Designing a minibinder against the septum formation inhibitor Maf

The binder covers two neighboring features of Maf from Flavobacteriales: the edge of the target's N-terminal strand, and a largely nonpolar patch of helix and loop near its C-terminus. All structures here are predicted, and effects on binding are read from those models rather than measured.

The target sequence is: MLITADTIVWFNNSALGKPKNRNEAVNMIKYLSNNSHEVISSVCISTNKTQTIINESTKVYFEKLSDNDTTYYASNYDVLDRAGSYGIQDYIGYLGISRIDGCYNNVLGFPTSLFCKTINKMKL

The starting binder, a 66-residue miniprotein, is: RREQYLRLARQVARRLGGEVVPDAVPRRDAAGLRRRLLAEVEPDPDEIPIMFGADPDDAVVVAIRR

Predicted starting complex, target first:
């Protein structure tokens, strides 16, 4: 059995990638500020005979973030490895994420609740 | 980023009745791992790899032992 997962940040009909540098990270966070976006994870459960694919979307709501808070976060946290330039578990999650509609772990990169349902259904 | 994926992998491991391998060293060839599984080459039947990310140069691989 192999489990593969991939996660994207979906906003304005496009996927936001990883920033190339911290200035791009600031601009990306400003773009998401005072808006909502989707975090979409896909999981593929592969065996030598079968392949099962699950998808989950979680809606994430940002408050309006000040330029100072955005610059501070992008300068002091590991943003370059993250699609959308943020991690919900970081300082920005405490500061500026007011609501999520869906699974929190899906925003972290794995839809654990849906995975557990799927595994139970597959009797694995 | 690695610590985040390890926490997720531990939750997955508990559901699967296994544990994360303590020294979950990232596999250097995530693309090679995917090719081997698609070619029906079975590594260890008690080991379940989880690959986080689609880009083989940026993927994090964590193993679960059942």
């Amino acid at each position: 059995m192999l489990i593969t997962a991939d996660t994207i940040v979906w906003f304005n009909n496009s996927a936001l990638g990883k920033p190339k540098n911290r200035n791009e990270a600031v601009n990306m966070i400003k773009y998401l500020s005072n808006n909502s976006h989707e975090v979409i994870s896909s999981v593929c459960i592969s065996t030598n005979k079968t392949q099962t694919i699950i998808n989950e979307s979680t809606k994430v709501y940002f408050e309006k973030l000040s330029d100072n808070d955005t610059t501070y976060y992008a300068s002091n946290y590991d943003v370059l490895d993250r699609a959308g330039s943020y991690g919900i578990q970081d300082y920005i999650g405490y500061l500026g994420i007011s609501r999520i509609d869906g699974c929190y772990n899906n925003v972290l990169g794995f839809p654990t609740s849906l995975f557990c349902k799927t595994i139970n259904k597959m009797k694995l | 980023r690695r610590e985040q994926y390890l926490r997720l992998a531990r939750q997955v491991a508990r559901r699967l009745g296994g544990e994360v391998v303590p020294d979950a060293v990232p596999r250097r060839d995530a693309a090679g791992l995917r090719r081997r599984l698609l070619a029906e080459v079975e590594p260890d039947p008690d080991e379940i790899p989880i690959m986080f990310g689609a880009d083989p140069d940026d993927a994090v691989v964590v193993a679960i032992r059942r």

The binder's first helix lies across the patch, its strand pairs with the target's, and its second helix sits near the target's N-terminus. Each round alters the binder and compares it with the incumbent, the best design so far.

1. Do I48Y and F52M together improve predicted complementarity with the target? No, predicted binding worsens greatly. Both positions lie on the binder's strand, where I48 rests against target M1 and I3, and F52 against target F110. The variant cannot be placed reliably on the target. A bulkier, more polar side chain at 48 or the loss of the ring at 52 could disturb the fit, but this round cannot separate them.

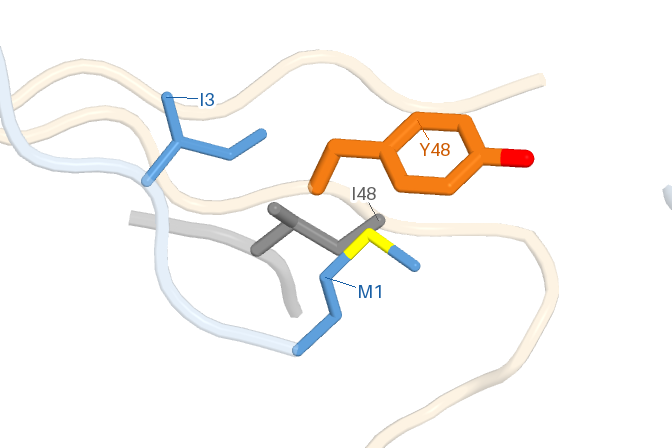
I48Y near target M1 and I3, with the old side chain in gray, the new one in orange and target residues in blue. These views use one predicted model apiece and draw its polar contacts as dashes; the discussion ignores those that don't recur across predictions.

2. Is predicted binding enhanced by the L16Q variant? No, it is sharply diminished. L16, on the binder's first helix, nestles against target F115 and I119, and with glutamine there the model finds no dependable binding arrangement. The likely reason is that an amide gives up water to lie on these nonpolar side chains and gets no hydrogen bond in return.

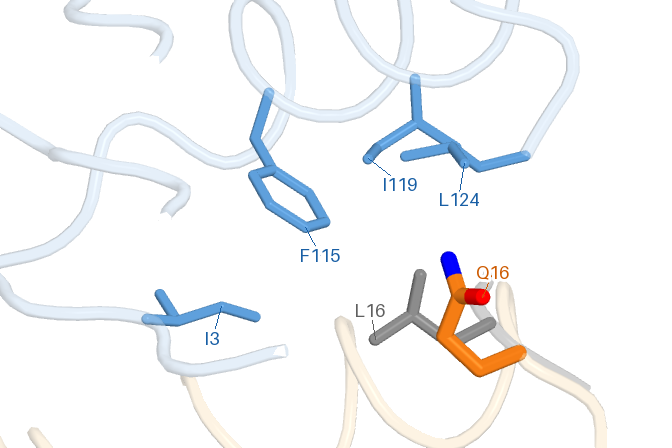
L16Q, laid onto the earlier design's pose, with target I3, F115, I119 and L124.

3. Would the Q11L variant be expected to bind less well than the incumbent? No, about as well. On the first helix, Q11 hydrogen-bonds to target N105, whereas leucine leans on target T112. A polar contact is apparently traded for a nonpolar one of similar worth, and the incumbent keeps Q11.

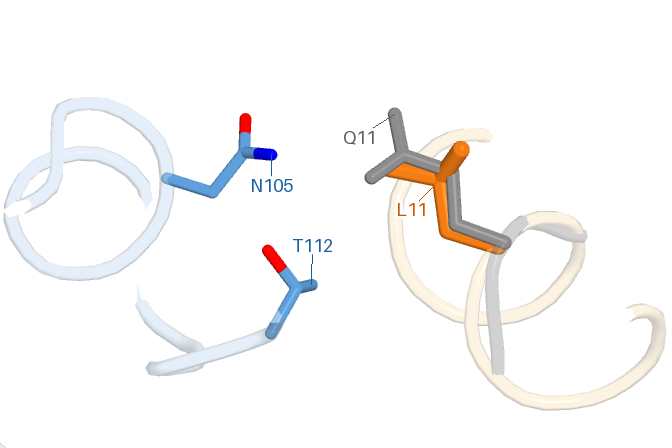
Q11L with target N105 and T112.

4. Do L8Y and L16D together improve the modelled interface? No, predicted binding is far worse. Both leucines face the target from the first helix, L8 meeting target N105, L108, G109 and F110, and L16 meeting F115 and I119. The variant has no trustworthy placement. Round 2 suggests that a charge at 16 would be costly, though the tyrosine may share the blame.

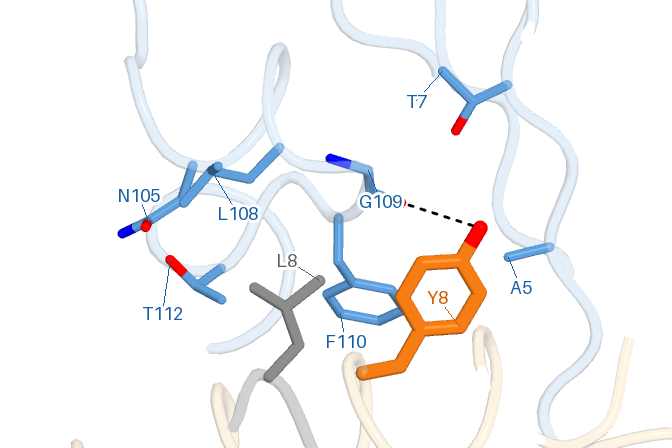
L8Y with target A5, T7, N105, L108, G109, F110 and T112.

5. Is computed binding enhanced by E40D? No, it is essentially unaltered. Position 40 is on the binder's second helix, and neither glutamate nor aspartate holds a lasting contact with the target in this comparison. Shortening the side chain while keeping its charge seems to matter little, and the incumbent stays.

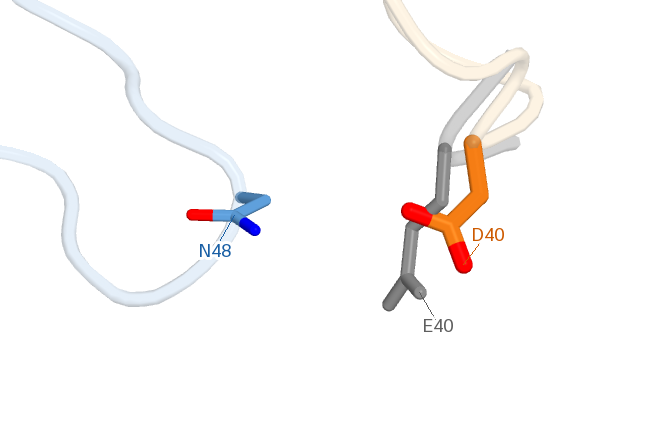
E40D with target N48.

6. Would L8Y alone be predicted to bind less well than the incumbent? Yes, less well, though the drop is smaller than in round 4. Leucine's fit against target N105, L108, G109 and F110 gives way to a complex whose geometry is uncertain. Tyrosine is therefore unfavorable even with L16 intact, probably because its long, rigid ring cannot settle where leucine does.

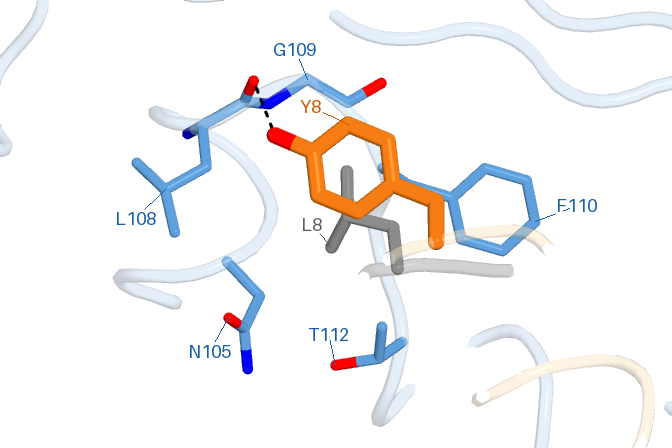
L8Y with target N105, L108, G109, F110 and T112.

7. Does I48E improve predicted complementarity with the target? No, modelled binding falls steeply. The isoleucine on the binder's strand covers target M1 and I3, while the glutamate variant cannot be docked with any certainty. A carboxylate is presumably a poor neighbor for these greasy side chains, and glutamate also favors strands less than isoleucine does.

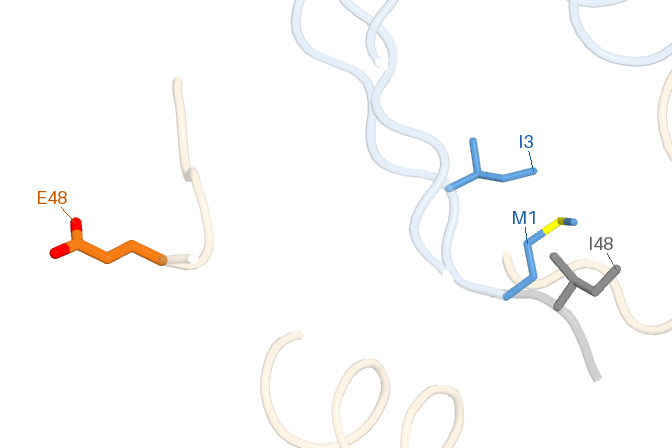
I48E, laid onto the earlier design's pose, with target M1 and I3.

8. Is predicted binding enhanced by the L8M variant? No, it is diminished. Methionine still reaches target L108, G109 and F110 but loses N105. Elsewhere, the hydrogen bond from binder Q4 to target R82 disappears, and binder D58 is no longer close to the like-charged target D81. Both side chains are nonpolar, so shape may be the issue, with branched leucine filling the site better than a flexible, unbranched chain.

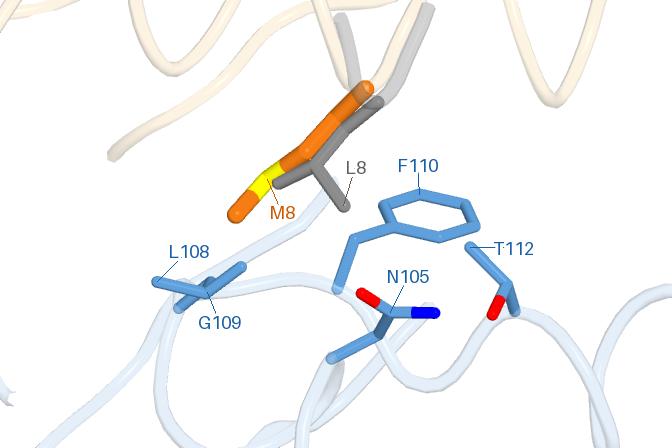
L8M with target N105, L108, G109, F110 and T112.

9. Would the G53I variant be expected to bind less well than the incumbent? Yes, less well. G53 begins the loop after the binder's strand and makes a backbone hydrogen bond with target A5. With isoleucine, the model is unsure where the binder sits. Branching right beside the backbone may hinder the conformation this pairing needs.

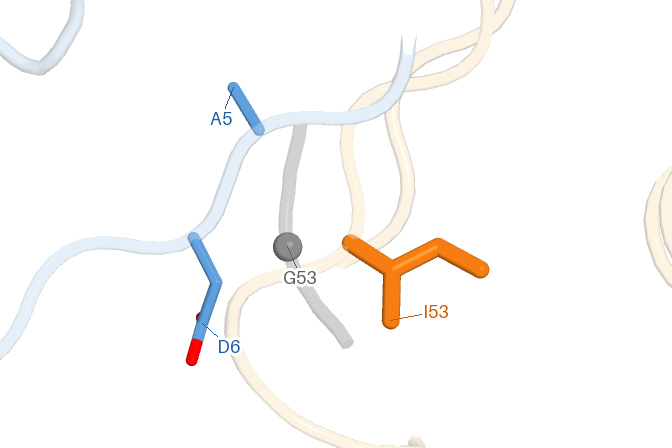
G53I, laid onto the earlier design's pose, with target A5 and D6.

10. Does A54V improve the computed fit to the target? No, predicted binding is about the same. In the same loop, A54 touches target D6 and hydrogen-bonds to it through the binder's backbone. Valine keeps the touch but loses the bond, a loss that may be minor or offset by its extra bulk. The incumbent keeps alanine.

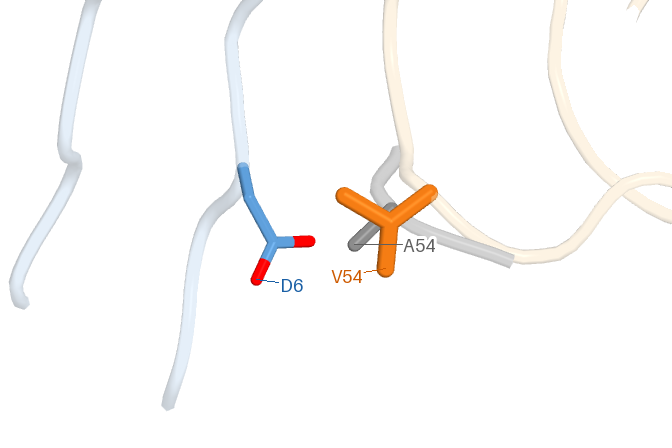
A54V with target D6.

11. Is modelled binding enhanced by the P49Y variant? Yes, it is enhanced, and this becomes the incumbent. On the binder's strand, P49 rests against target L2 and pairs with the backbone of target I3. Y49 gives up the L2 contact but pairs with both M1 and I3. Binder E47 also gains a backbone hydrogen bond with target M1, while binder I48 loses touch with I3. Proline has no backbone NH to donate, so replacing it plausibly lets the pairing extend, and tyrosine's own preference for strands may help.

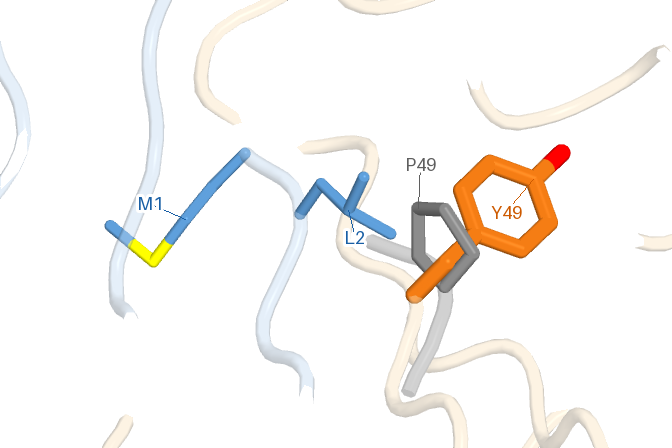
P49Y with target M1 and L2.

12. Would a variant with R15E and G53E be predicted to bind less well than the incumbent? No, it would bind better, and both changes are carried forward. On the first helix, E15 lies against target C116 just as arginine did. In the loop, E53 keeps the backbone bond with target A5 and adds a salt bridge to target K18. Binder R66 also gains a hydrogen bond to the backbone of target L124. The salt bridge is an appealing explanation, but neither change is tested alone. Position 53 can evidently hold a side chain, and glutamate lacks isoleucine's early branch.

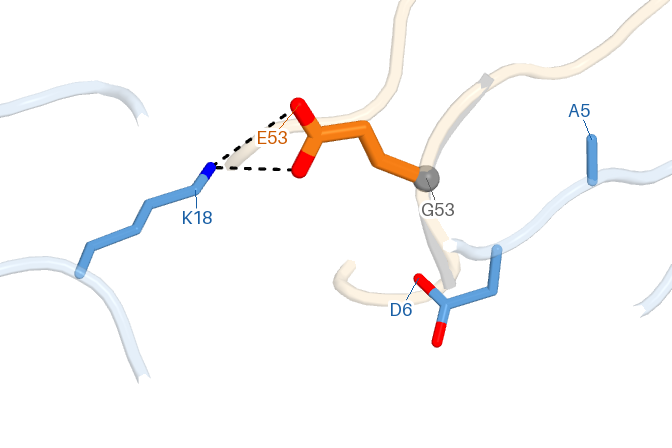
G53E with target A5, D6 and K18.

13. Does L8M improve predicted complementarity in this newer background? No, computed binding worsens again. This time methionine keeps target N105, L108 and F110 but misses G109, and binder L16 loses contact with target F115. The details differ from round 8, yet both results suggest that leucine seats the first helix better.

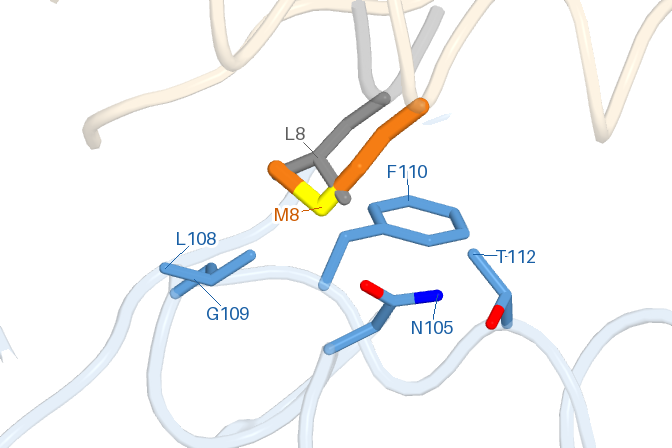
L8M with target N105, L108, G109, F110 and T112.

14. Is predicted binding enhanced by Y49R? No, it is diminished. Arginine preserves the strand's backbone bonds with target M1 and I3, so these alone do not account for tyrosine's advantage. The differences appear on the first helix: binder L8 loses target G109 and F110, L16 exchanges target F115 for C116, and V12 gains target T112 and C116. The helix seems to shift, though the contacts at 49 do not explain why.

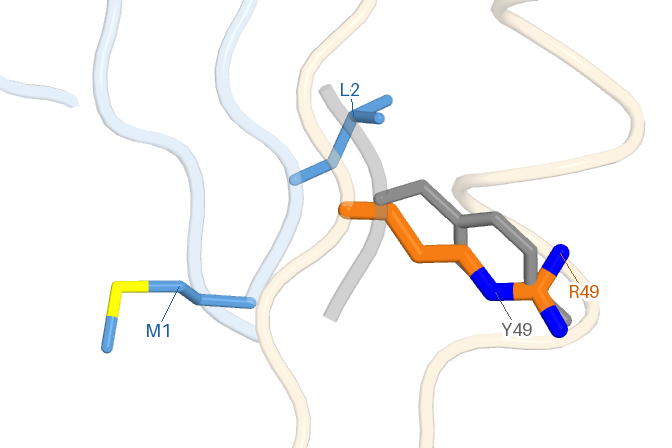
Y49R with target M1 and L2.

15. Would a variant with L16N and E53M be expected to bind less well than the incumbent? Yes, far less well. Where L16 sat firmly against target F115 and I119, asparagine only grazes them and C116. M53 retains the backbone bond with target A5 but cannot form the salt bridge to K18. Binder D58 loses its own bridge to K18, and A54 its hydrogen bond to target D6. Both helix and loop lose contacts, so either change could contribute.

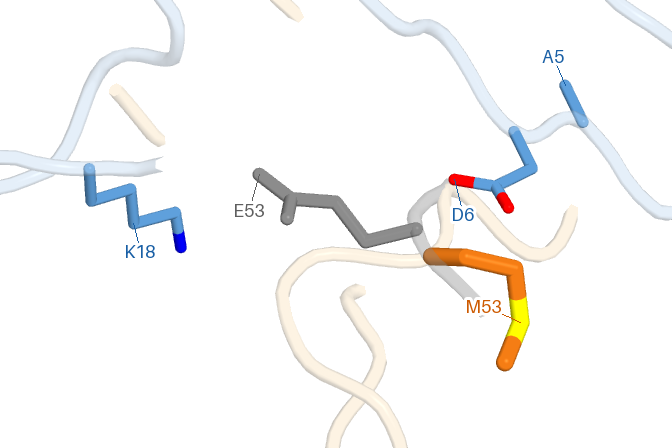
E53M with target A5, D6 and K18.

16. Does E47L improve the modelled interface? Yes, predicted binding improves, and the change is kept. Both residues contact the target only through the strand's backbone bond with M1. On the second helix, binder L38 now meets target L2, V41 meets target M1, and R34 leaves L2 to hydrogen-bond with target S46. Binder E40 and P43 lose contacts with target N48 seen in the incumbent's model. The benefit looks indirect, perhaps a resettling of the second helix.

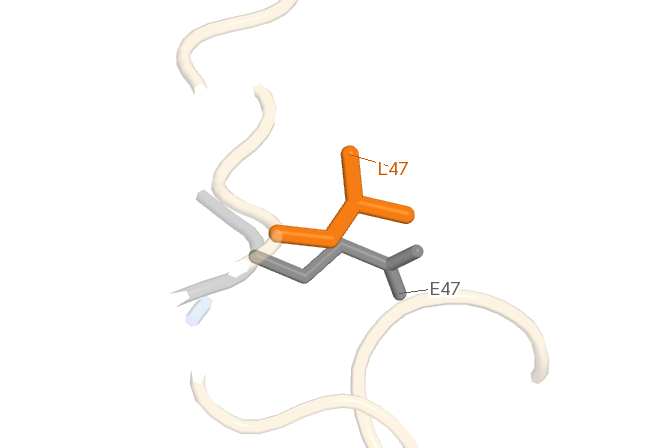
E47L, with no target residue near enough to be drawn.

The best design overall carries R15E, E47L, P49Y and G53E. It is predicted to bind far better than the start, and its interface is modelled with confidence.

Its sequence is: RREQYLRLARQVARELGGEVVPDAVPRRDAAGLRRRLLAEVEPDPDLIYIMFEADPDDAVVVAIRR

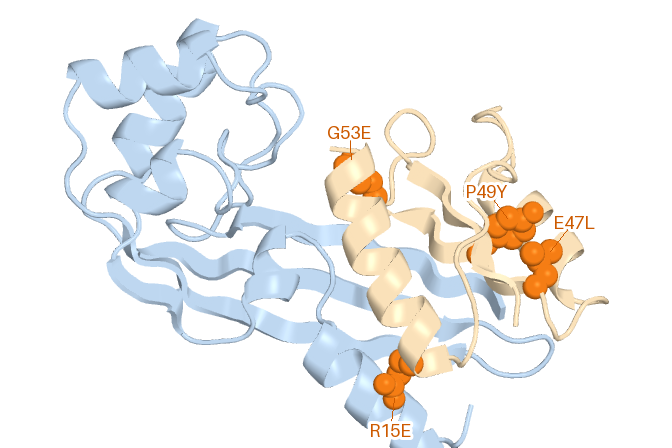
The whole final complex, with the target in pale blue, the binder in pale orange and side chains that differ from the start as orange spheres.

For this target, the predictions favor a binder that holds the nonpolar patch with a helix while pairing a strand with target M1, I3 and A5. On the helix, they favor leucine at 8, against target L108, G109 and F110, over methionine or tyrosine. They also favor leucine at 16, against target F115 and I119, where every variant with a polar replacement fares badly. Binder V12 adds nonpolar contact between the two, and position 11 accepts glutamine or leucine.

On the strand, the predictions favor leucine over glutamate at 47, isoleucine over glutamate at 48, and tyrosine over proline or arginine at 49. Binder I50 and F52 cover target I3 and F110, although neither is tested alone. In the loop, glutamate at 53 joins D58 in pairing with target K18, a choice supported only in combination with R15E, and isoleucine at 53 is disfavored. Conservative changes at 40 and 54 make little difference. The main things the models advise against are polar or charged groups on the nonpolar contacts, a mismatched shape at 8, and a proline that interrupts the strand pairing.